Nanobody variants against aspartate 1-decarboxylase

Target, aspartate 1-decarboxylase: MLRTMFKSKIHRATVTQADLHYVGSVTIDADLLDAADLLPGELVHIVDITNGARLETYVIEGERGSGVVGINGAAAHLVHPGDLVIIISYAQVSDAEARALRPRVVHVDRDNRVVALGADPAEPVPGSDQARSPQAVTA

Starting nanobody (VHH): EVQLVESGGGLVQPGRSLTLSCAASGSTSDKIYDGWYRQAPGKQRELVAAIFRANIYYADSVKGRFTISRDNAKNSIYLQMNSLRPEDTALYYCARTELGTTREHYWGQGTQVTVSS

Predicted structure:
Amino acid sequence: MLRTMFKSKIHRATVTQADLHYVGSVTIDADLLDAADLLPGELVHIVDITNGARLETYVIEGERGSGVVGINGAAAHLVHPGDLVIIISYAQVSDAEARALRPRVVHVDRDNRVVALGADPAEPVPGSDQARSPQAVTA
Amino acid sequence: EVQLVESGGGLVQPGRSLTLSCAASGSTSDKIYDGWYRQAPGKQRELVAAIFRANIYYADSVKGRFTISRDNAKNSIYLQMNSLRPEDTALYYCARTELGTTREHYWGQGTQVTVSS
Repeated sequence: MLRTMFKSKIHRATVTQADLHYVGSVTIDADLLDAADLLPGELVHIVDITNGARLETYVIEGERGSGVVGINGAAAHLVHPGDLVIIISYAQVSDAEARALRPRVVHVDRDNRVVALGADPAEPVPGSDQARSPQAVTA
Repeated sequence: EVQLVESGGGLVQPGRSLTLSCAASGSTSDKIYDGWYRQAPGKQRELVAAIFRANIYYADSVKGRFTISRDNAKNSIYLQMNSLRPEDTALYYCARTELGTTREHYWGQGTQVTVSS
């Protein structure tokens, strides 16, 4: 049996540009791709926290160290510069692999610089989650 | 296997400076996320500074006062701590994450920094 499992996410990245007339894709700083284990051409889901929009597209490698998160194509009607997004990847894995899988969570600052790498959704996240629900980390 | 050894901690007066060093040994990779963490008594461990390729992060509480750097030839990570405050008193750890298909985490034993008059 294969399971589709959460592999990685870039959590609360800021959209830096949106171009309606470019090929449908998302351009992402190569440092973020490395941190999130994403390849050029890989399918990602994008959730816009600011407005609730959800879409699927593929990754284009952006300039390393630039902080770019660029929404290209028709998705630019939904997702605008300055919006906060979650960029999520999934993997199809065997049942045994799924039980051992440790998803990669990439936390970024407002310039889309890598802040921290969470290994486990239950782990405390330095600087980004603590103000919101310190009591939620009970288990 | 990567091993990390911190040094440079000590007792200093407020306003003074310290440089922490972290000597890493073991395998090398080009996808390396290094960080300095600190834990004050009764507090959660917090990320102070991190370096990953061209990405450098500082916690708001230390921005402008602390500087992280990495010397790849010596496989060493540094934290220059200027304008130290009593609130900076903590056990400081360096940590290395090697990024690949899986993640490998390594922690040092820590070095104590105490800032008091």

The site on the target combined a helical patch (Asp31, Leu32, Asp34, Ala35) with a loop and strand running from Asn112 to Gly118, which offered backbone groups and the nonpolar side chains of Val114, Val115 and Leu117. Target Arg64, Arg102 and Arg104 added positive charge. In the starting design, the nanobody's CDR2 faced the helical patch, CDR1 reached both helix and strand, and CDR3 lay near target Arg104 and Leu117.

Residues are numbered sequentially along each chain, without an antibody numbering scheme, and every replacement was in the binder. All structures and binding effects were predicted by computation, and none was measured.

Mutant 1. Arg103Leu, in CDR3, outperformed the starting design in silico by a wide margin. The arginine had hydrogen-bonded to the backbone of target Gly118, but it also lay against target Arg104, bringing two positive charges together. Leucine kept the contact with Arg104 and added one with target Leu117, while the backbone of binder Thr101 gained a hydrogen bond to Arg104. Exchanging repulsion for nonpolar packing probably outweighed the lost bond. This mutant became the current lead.

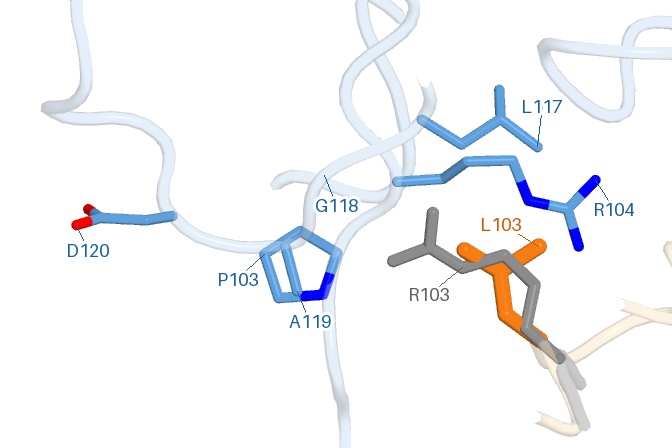
Arg103Leu, with the old side chain in gray, the new one in orange, and target residues including Arg104, Leu117 and Gly118 in blue. Here and below, any dashes link polar atoms that lie close in one sampled model; the text goes by what most predictions agree on, which may be fewer bonds.

Mutant 2. Leu99Phe + Leu103Arg ranked far worse than the current lead. Both leucines had rested against target Leu117, and Leu103 also against target Arg104, whereas the mutant could not be placed reliably on the target. Restoring the arginine presumably brought back the charge repulsion. Whether the bulkier ring at position 99 did further harm could not be separated from that, and neither replacement was kept.

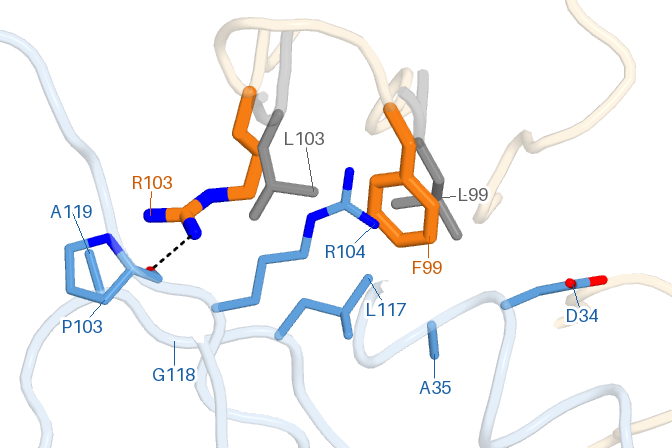
Leu99Phe + Leu103Arg, with target residues including Ala35, Arg104 and Leu117.

Mutant 3. With Phe52Asn in CDR2, the nanobody was a poorer predicted binder. The phenyl ring had covered target Asp31, Ala35 and Val114, while asparagine made only a hydrogen bond to the Val114 backbone. The binder shifted, gaining some contacts elsewhere but losing others, including the bond from its Tyr33 to the backbone of target Val115. A small polar group apparently could not substitute for the ring's broad surface, and Phe52 stayed.

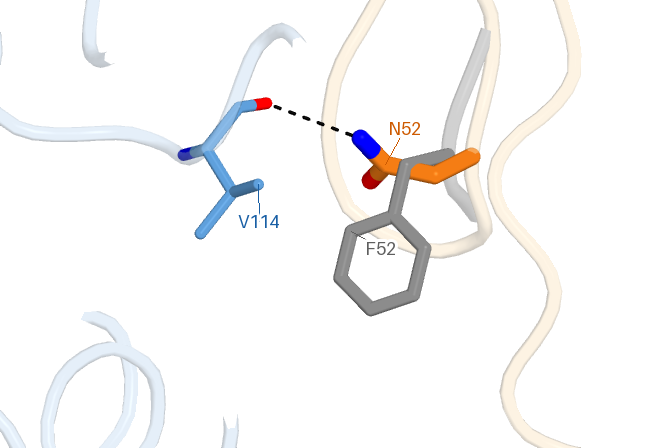
Phe52Asn beside target Val114, with the old binder laid onto the new pose.

Mutant 4. Tyr33Arg, in CDR1, was predicted to boost binding. Tyrosine had contacted target Val114, Ala116 and Leu117 and hydrogen-bonded to the Val115 backbone. Arginine, which is flexible and has several donor groups, bonded to the backbones of both Val114 and Val115 while still lying against Val114 and Leu117. The pose also moved, bringing binder Ala54 against target Arg64 and into a backbone hydrogen bond with target Asp31. The gain may have come from the new seating as much as from the side chain itself. Arg33 was carried forward.

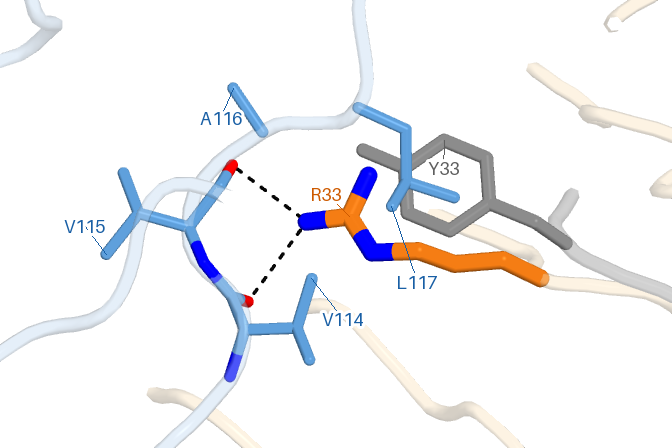
Tyr33Arg with target Val114, Val115, Ala116 and Leu117.

Mutant 5. Lys31Gly underperformed the current lead badly in silico. This CDR1 lysine had only grazed target Asp34, yet no dependable pose emerged without it. So slight a contact did not explain the result, although glycine may have made the loop too flexible. Lys31 was retained.

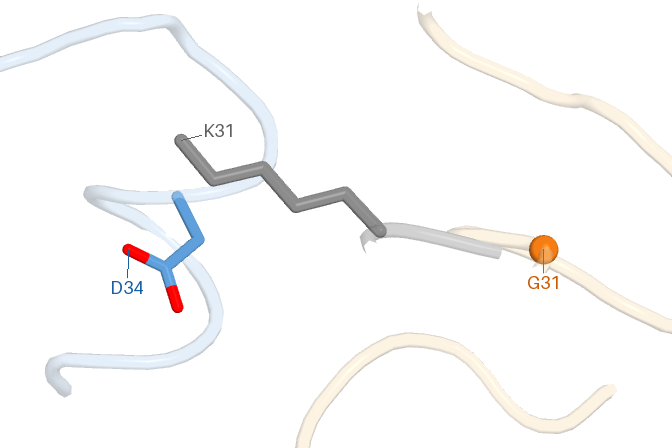
Lys31Gly near target Asp34, with the mutant laid onto the earlier design's pose.

Mutant 6. The CDR2 pair Ala54Arg + Asn55Ser gave a much poorer predicted binder. Asn55 had hydrogen-bonded to the backbones of target Asn112 and Val114, and serine lost both bonds, though the main chain at positions 54 and 55 still bonded to target Asp31. The new arginine lay against target Arg64 and Gly65, a potentially unfavorable place for a positive charge. Binder Arg33 also lost its hold on Val114. Either replacement could have been responsible, and both were dropped.

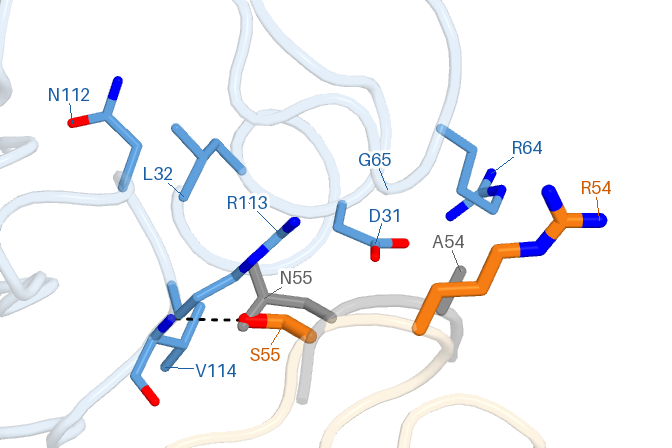
Ala54Arg + Asn55Ser, with target residues including Asp31, Arg64, Gly65, Asn112 and Val114.

Mutant 7. Arg33Val + Ala54Asp was predicted to diminish binding sharply. Arg33 had bonded to the backbones of target Val114 and Val115, and Ala54 had sat by target Asp31 and Arg64, but the mutant had no trustworthy pose. A valine side chain cannot form hydrogen bonds, and aspartate might have been repelled by Asp31. The two effects were not separated, and the current lead stood.

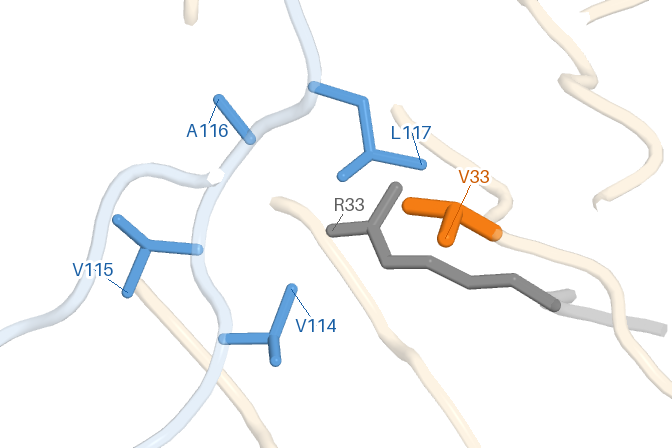
Arg33Val with target Val114, Val115, Ala116 and Leu117.

Mutant 8. On its own, Asn55Ser ranked worse than the current lead. Asparagine had linked target Asp31 with the loop from Asn112 to Val114, whereas serine, in a shifted pose, touched only Arg113. It was probably too short to reach the backbone groups that the amide had bonded to. The drop was smaller than in mutant 6, suggesting that Ala54Arg had added a cost there. Asn55 remained.

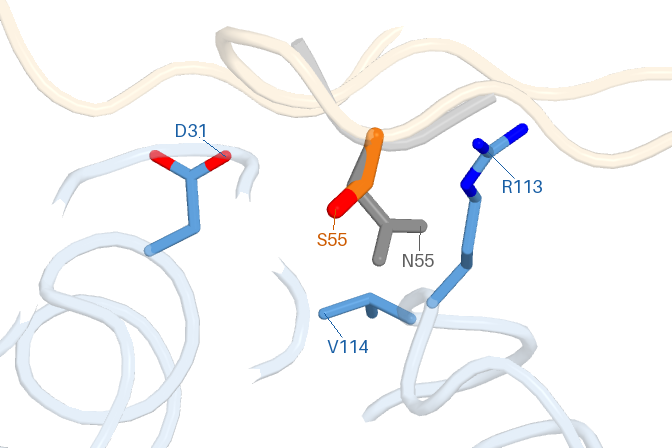
Asn55Ser with target Asp31, Arg113 and Val114, the old binder laid onto the new pose.

Mutant 9. Asn55Trp ranked far worse and was set aside. In place of the asparagine's bonds to target Asp31, Asn112 and Val114, the prediction gave no well-defined complex. Tryptophan lacks the amide and was likely too large for the space. Together with the serine result, this suggested that the position depended on both the size and the bonding pattern of asparagine.

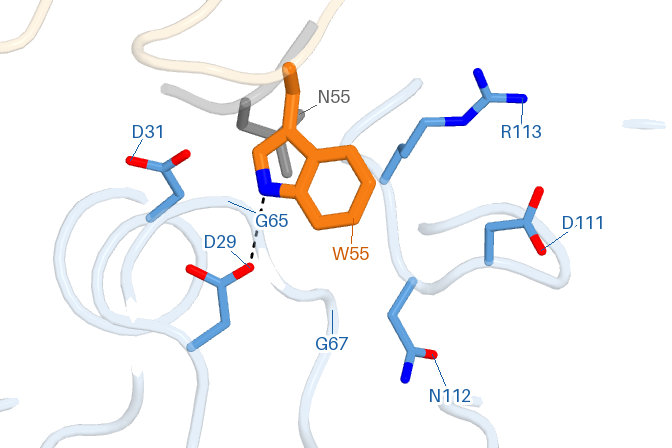
Asn55Trp among target residues including Asp29, Asp31, Asn112 and Arg113.

Mutant 10. Leu99Gln made the nanobody a far poorer predicted binder. The CDR3 leucine had spanned target Ala35 and Leu117, two nonpolar side chains, and with glutamine the binder's placement became uncertain. Burying an amide there would plausibly cost its bonds to water and offer little in return. Leu99 was kept.

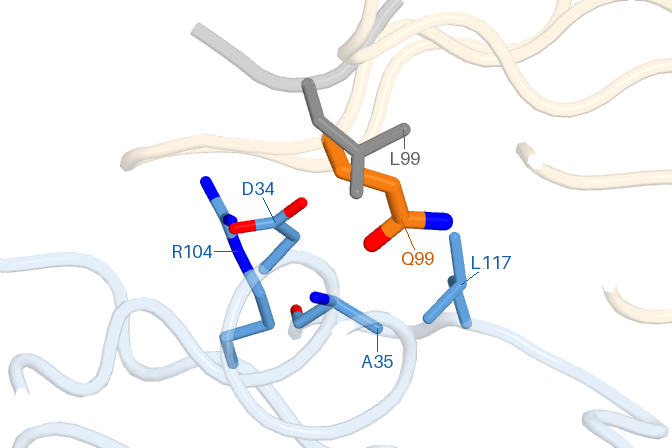
Leu99Gln with target Asp34, Ala35, Arg104 and Leu117, the mutant laid onto the earlier design's pose.

Mutant 11. In silico, Ile56Val + Leu103Ala greatly underperformed the current lead. Position 56 brushed target Arg113 with either side chain. Leu103, however, had contacted target Arg104, Leu117 and Gly118, while alanine made no lasting contact and the pose moved. The lost leucine packing was the likelier cause, although the pairing left that unproven. Neither replacement went forward.

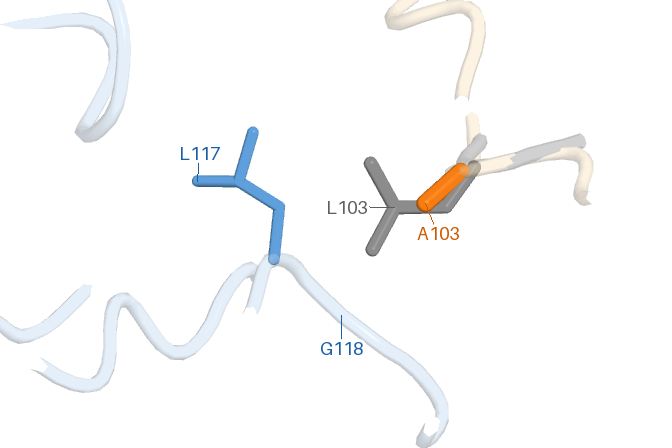
Leu103Ala near target Leu117 and Gly118, with the old binder laid onto the new pose.

Mutant 12. Arg53Lys + Thr101Pro ranked better and became the current lead. Like the arginine before it, Lys53 formed a salt bridge with target Asp34 and sat near the positive charge of target Arg64. Position 101 only skimmed target Arg104 before and after, so the contacts did not account for the gain. Lysine may have fitted more easily, or proline may have stiffened CDR3, but this comparison could credit neither alone.

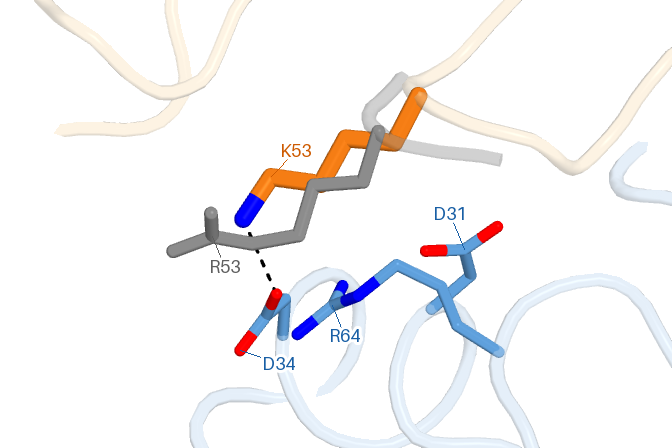
Arg53Lys with target Asp31, Asp34 and Arg64.

Mutant 13. Arg33Tyr, a return to the starting residue, produced a better predicted binder and was carried forward. Tyrosine retained the arginine's packing with target Val114 and Leu117 and its bond to the Val114 backbone, but not the bond to Val115. Binder Thr97 also came into contact with Leu117. Since the opposite replacement had helped in mutant 4, the preference at position 33 seemed to depend on the residues at 53 and 101, perhaps through the way the binder was seated.

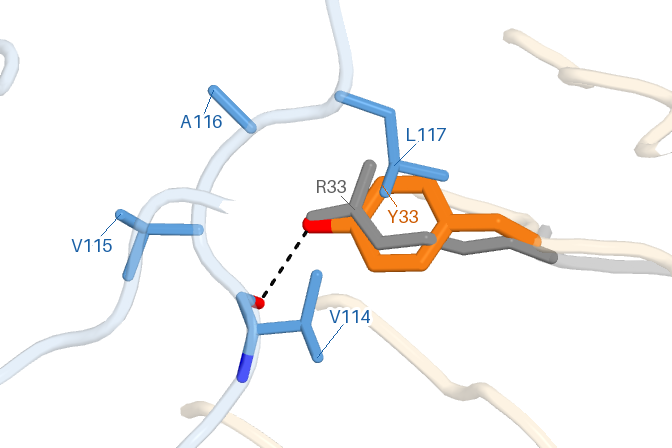
Arg33Tyr with target Val114, Val115, Ala116 and Leu117.

Mutant 14. Lys53Arg was predicted to diminish binding greatly. Lysine had paired with target Asp34, whereas arginine formed salt bridges with both Asp31 and Asp34, still close to target Arg64. The binder shifted: its Tyr33 bond moved from the backbone of target Val114 to that of Val115, its Leu47 left Val115, and its Phe52 left Asp34. This rearrangement may have cost more than the added salt bridges supplied, including one from binder Lys31 to Asp34. Lys53 stayed, now supported by a single replacement in this background.

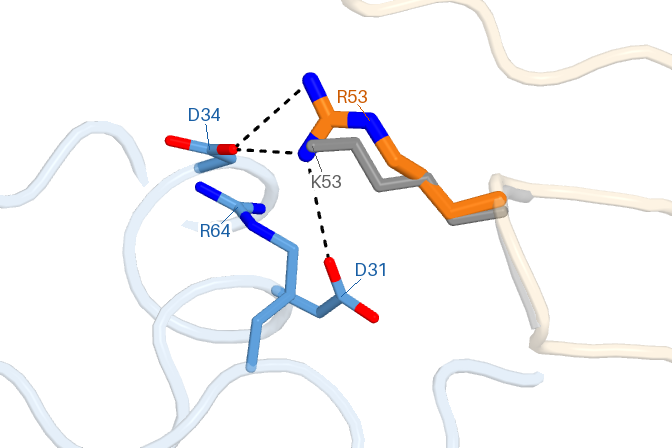
Lys53Arg with target Asp31, Asp34 and Arg64, the old binder laid onto the new pose.

Mutant 15. His105Phe, in CDR3, ranked far worse than the current lead and was not kept. Histidine had made only marginal contact with target Leu117, and phenylalanine made no consistent contact at all. The pose changed, with binder Tyr33 again switching its bond from target Val114 to Val115 and binder Ala54 losing its bond to target Asp31. The local contacts explained little, so an indirect effect on the shape of CDR3 was one possibility.

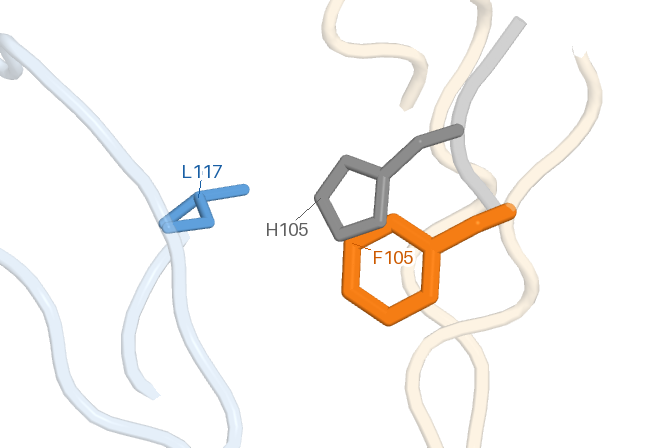
His105Phe beside target Leu117.

The best design overall was mutant 13, which differed from the start by Arg53Lys + Thr101Pro + Arg103Leu. It ranked far better than the starting nanobody, and its interface was predicted with confidence.

Final sequence: EVQLVESGGGLVQPGRSLTLSCAASGSTSDKIYDGWYRQAPGKQRELVAAIFKANIYYADSVKGRFTISRDNAKNSIYLQMNSLRPEDTALYYCARTELGPTLEHYWGQGTQVTVSS

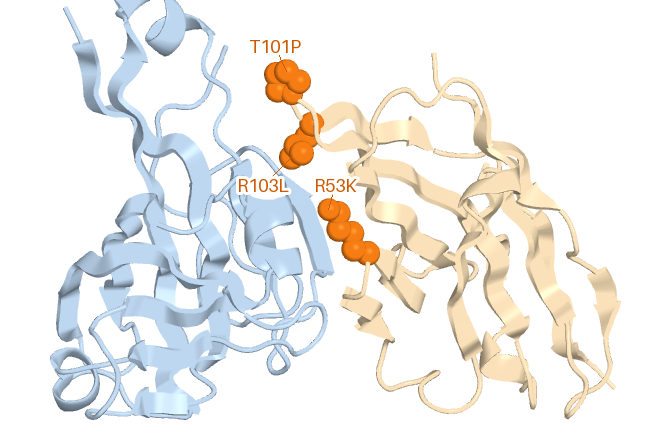
The whole final complex, with the target in pale blue, the binder in pale orange, and the side chains that differ from the start as orange spheres.

For this target, the predictions favored aliphatic CDR3 side chains around target Leu117, with binder Leu99 extending to target Ala35 and binder Leu103 lying along target Arg104. In CDR2 they favored an aromatic Phe52 over the helical patch, Lys53 paired with target Asp34, a small Ala54 beside target Arg64, and the Asn55 amide bonded to the backbones of target Asn112 and Val114. Binder position 33 suited a large side chain able both to pack and to bond to the target backbone, with tyrosine preferred once Lys53 and Pro101 were present. Binder Lys31 and His105 were worth keeping despite their light contacts.

The predictions disfavored a positive charge at binder position 103, a polar side chain at 52 or 99, a smaller or much larger residue at 55, and arginine at 53 in the final background. Charged residues at 54 and alanine at 103 also fared poorly, though each was tried only as part of a pair. Extra salt bridges or hydrogen bonds did not reliably improve predicted binding when they came at the expense of the surrounding fit.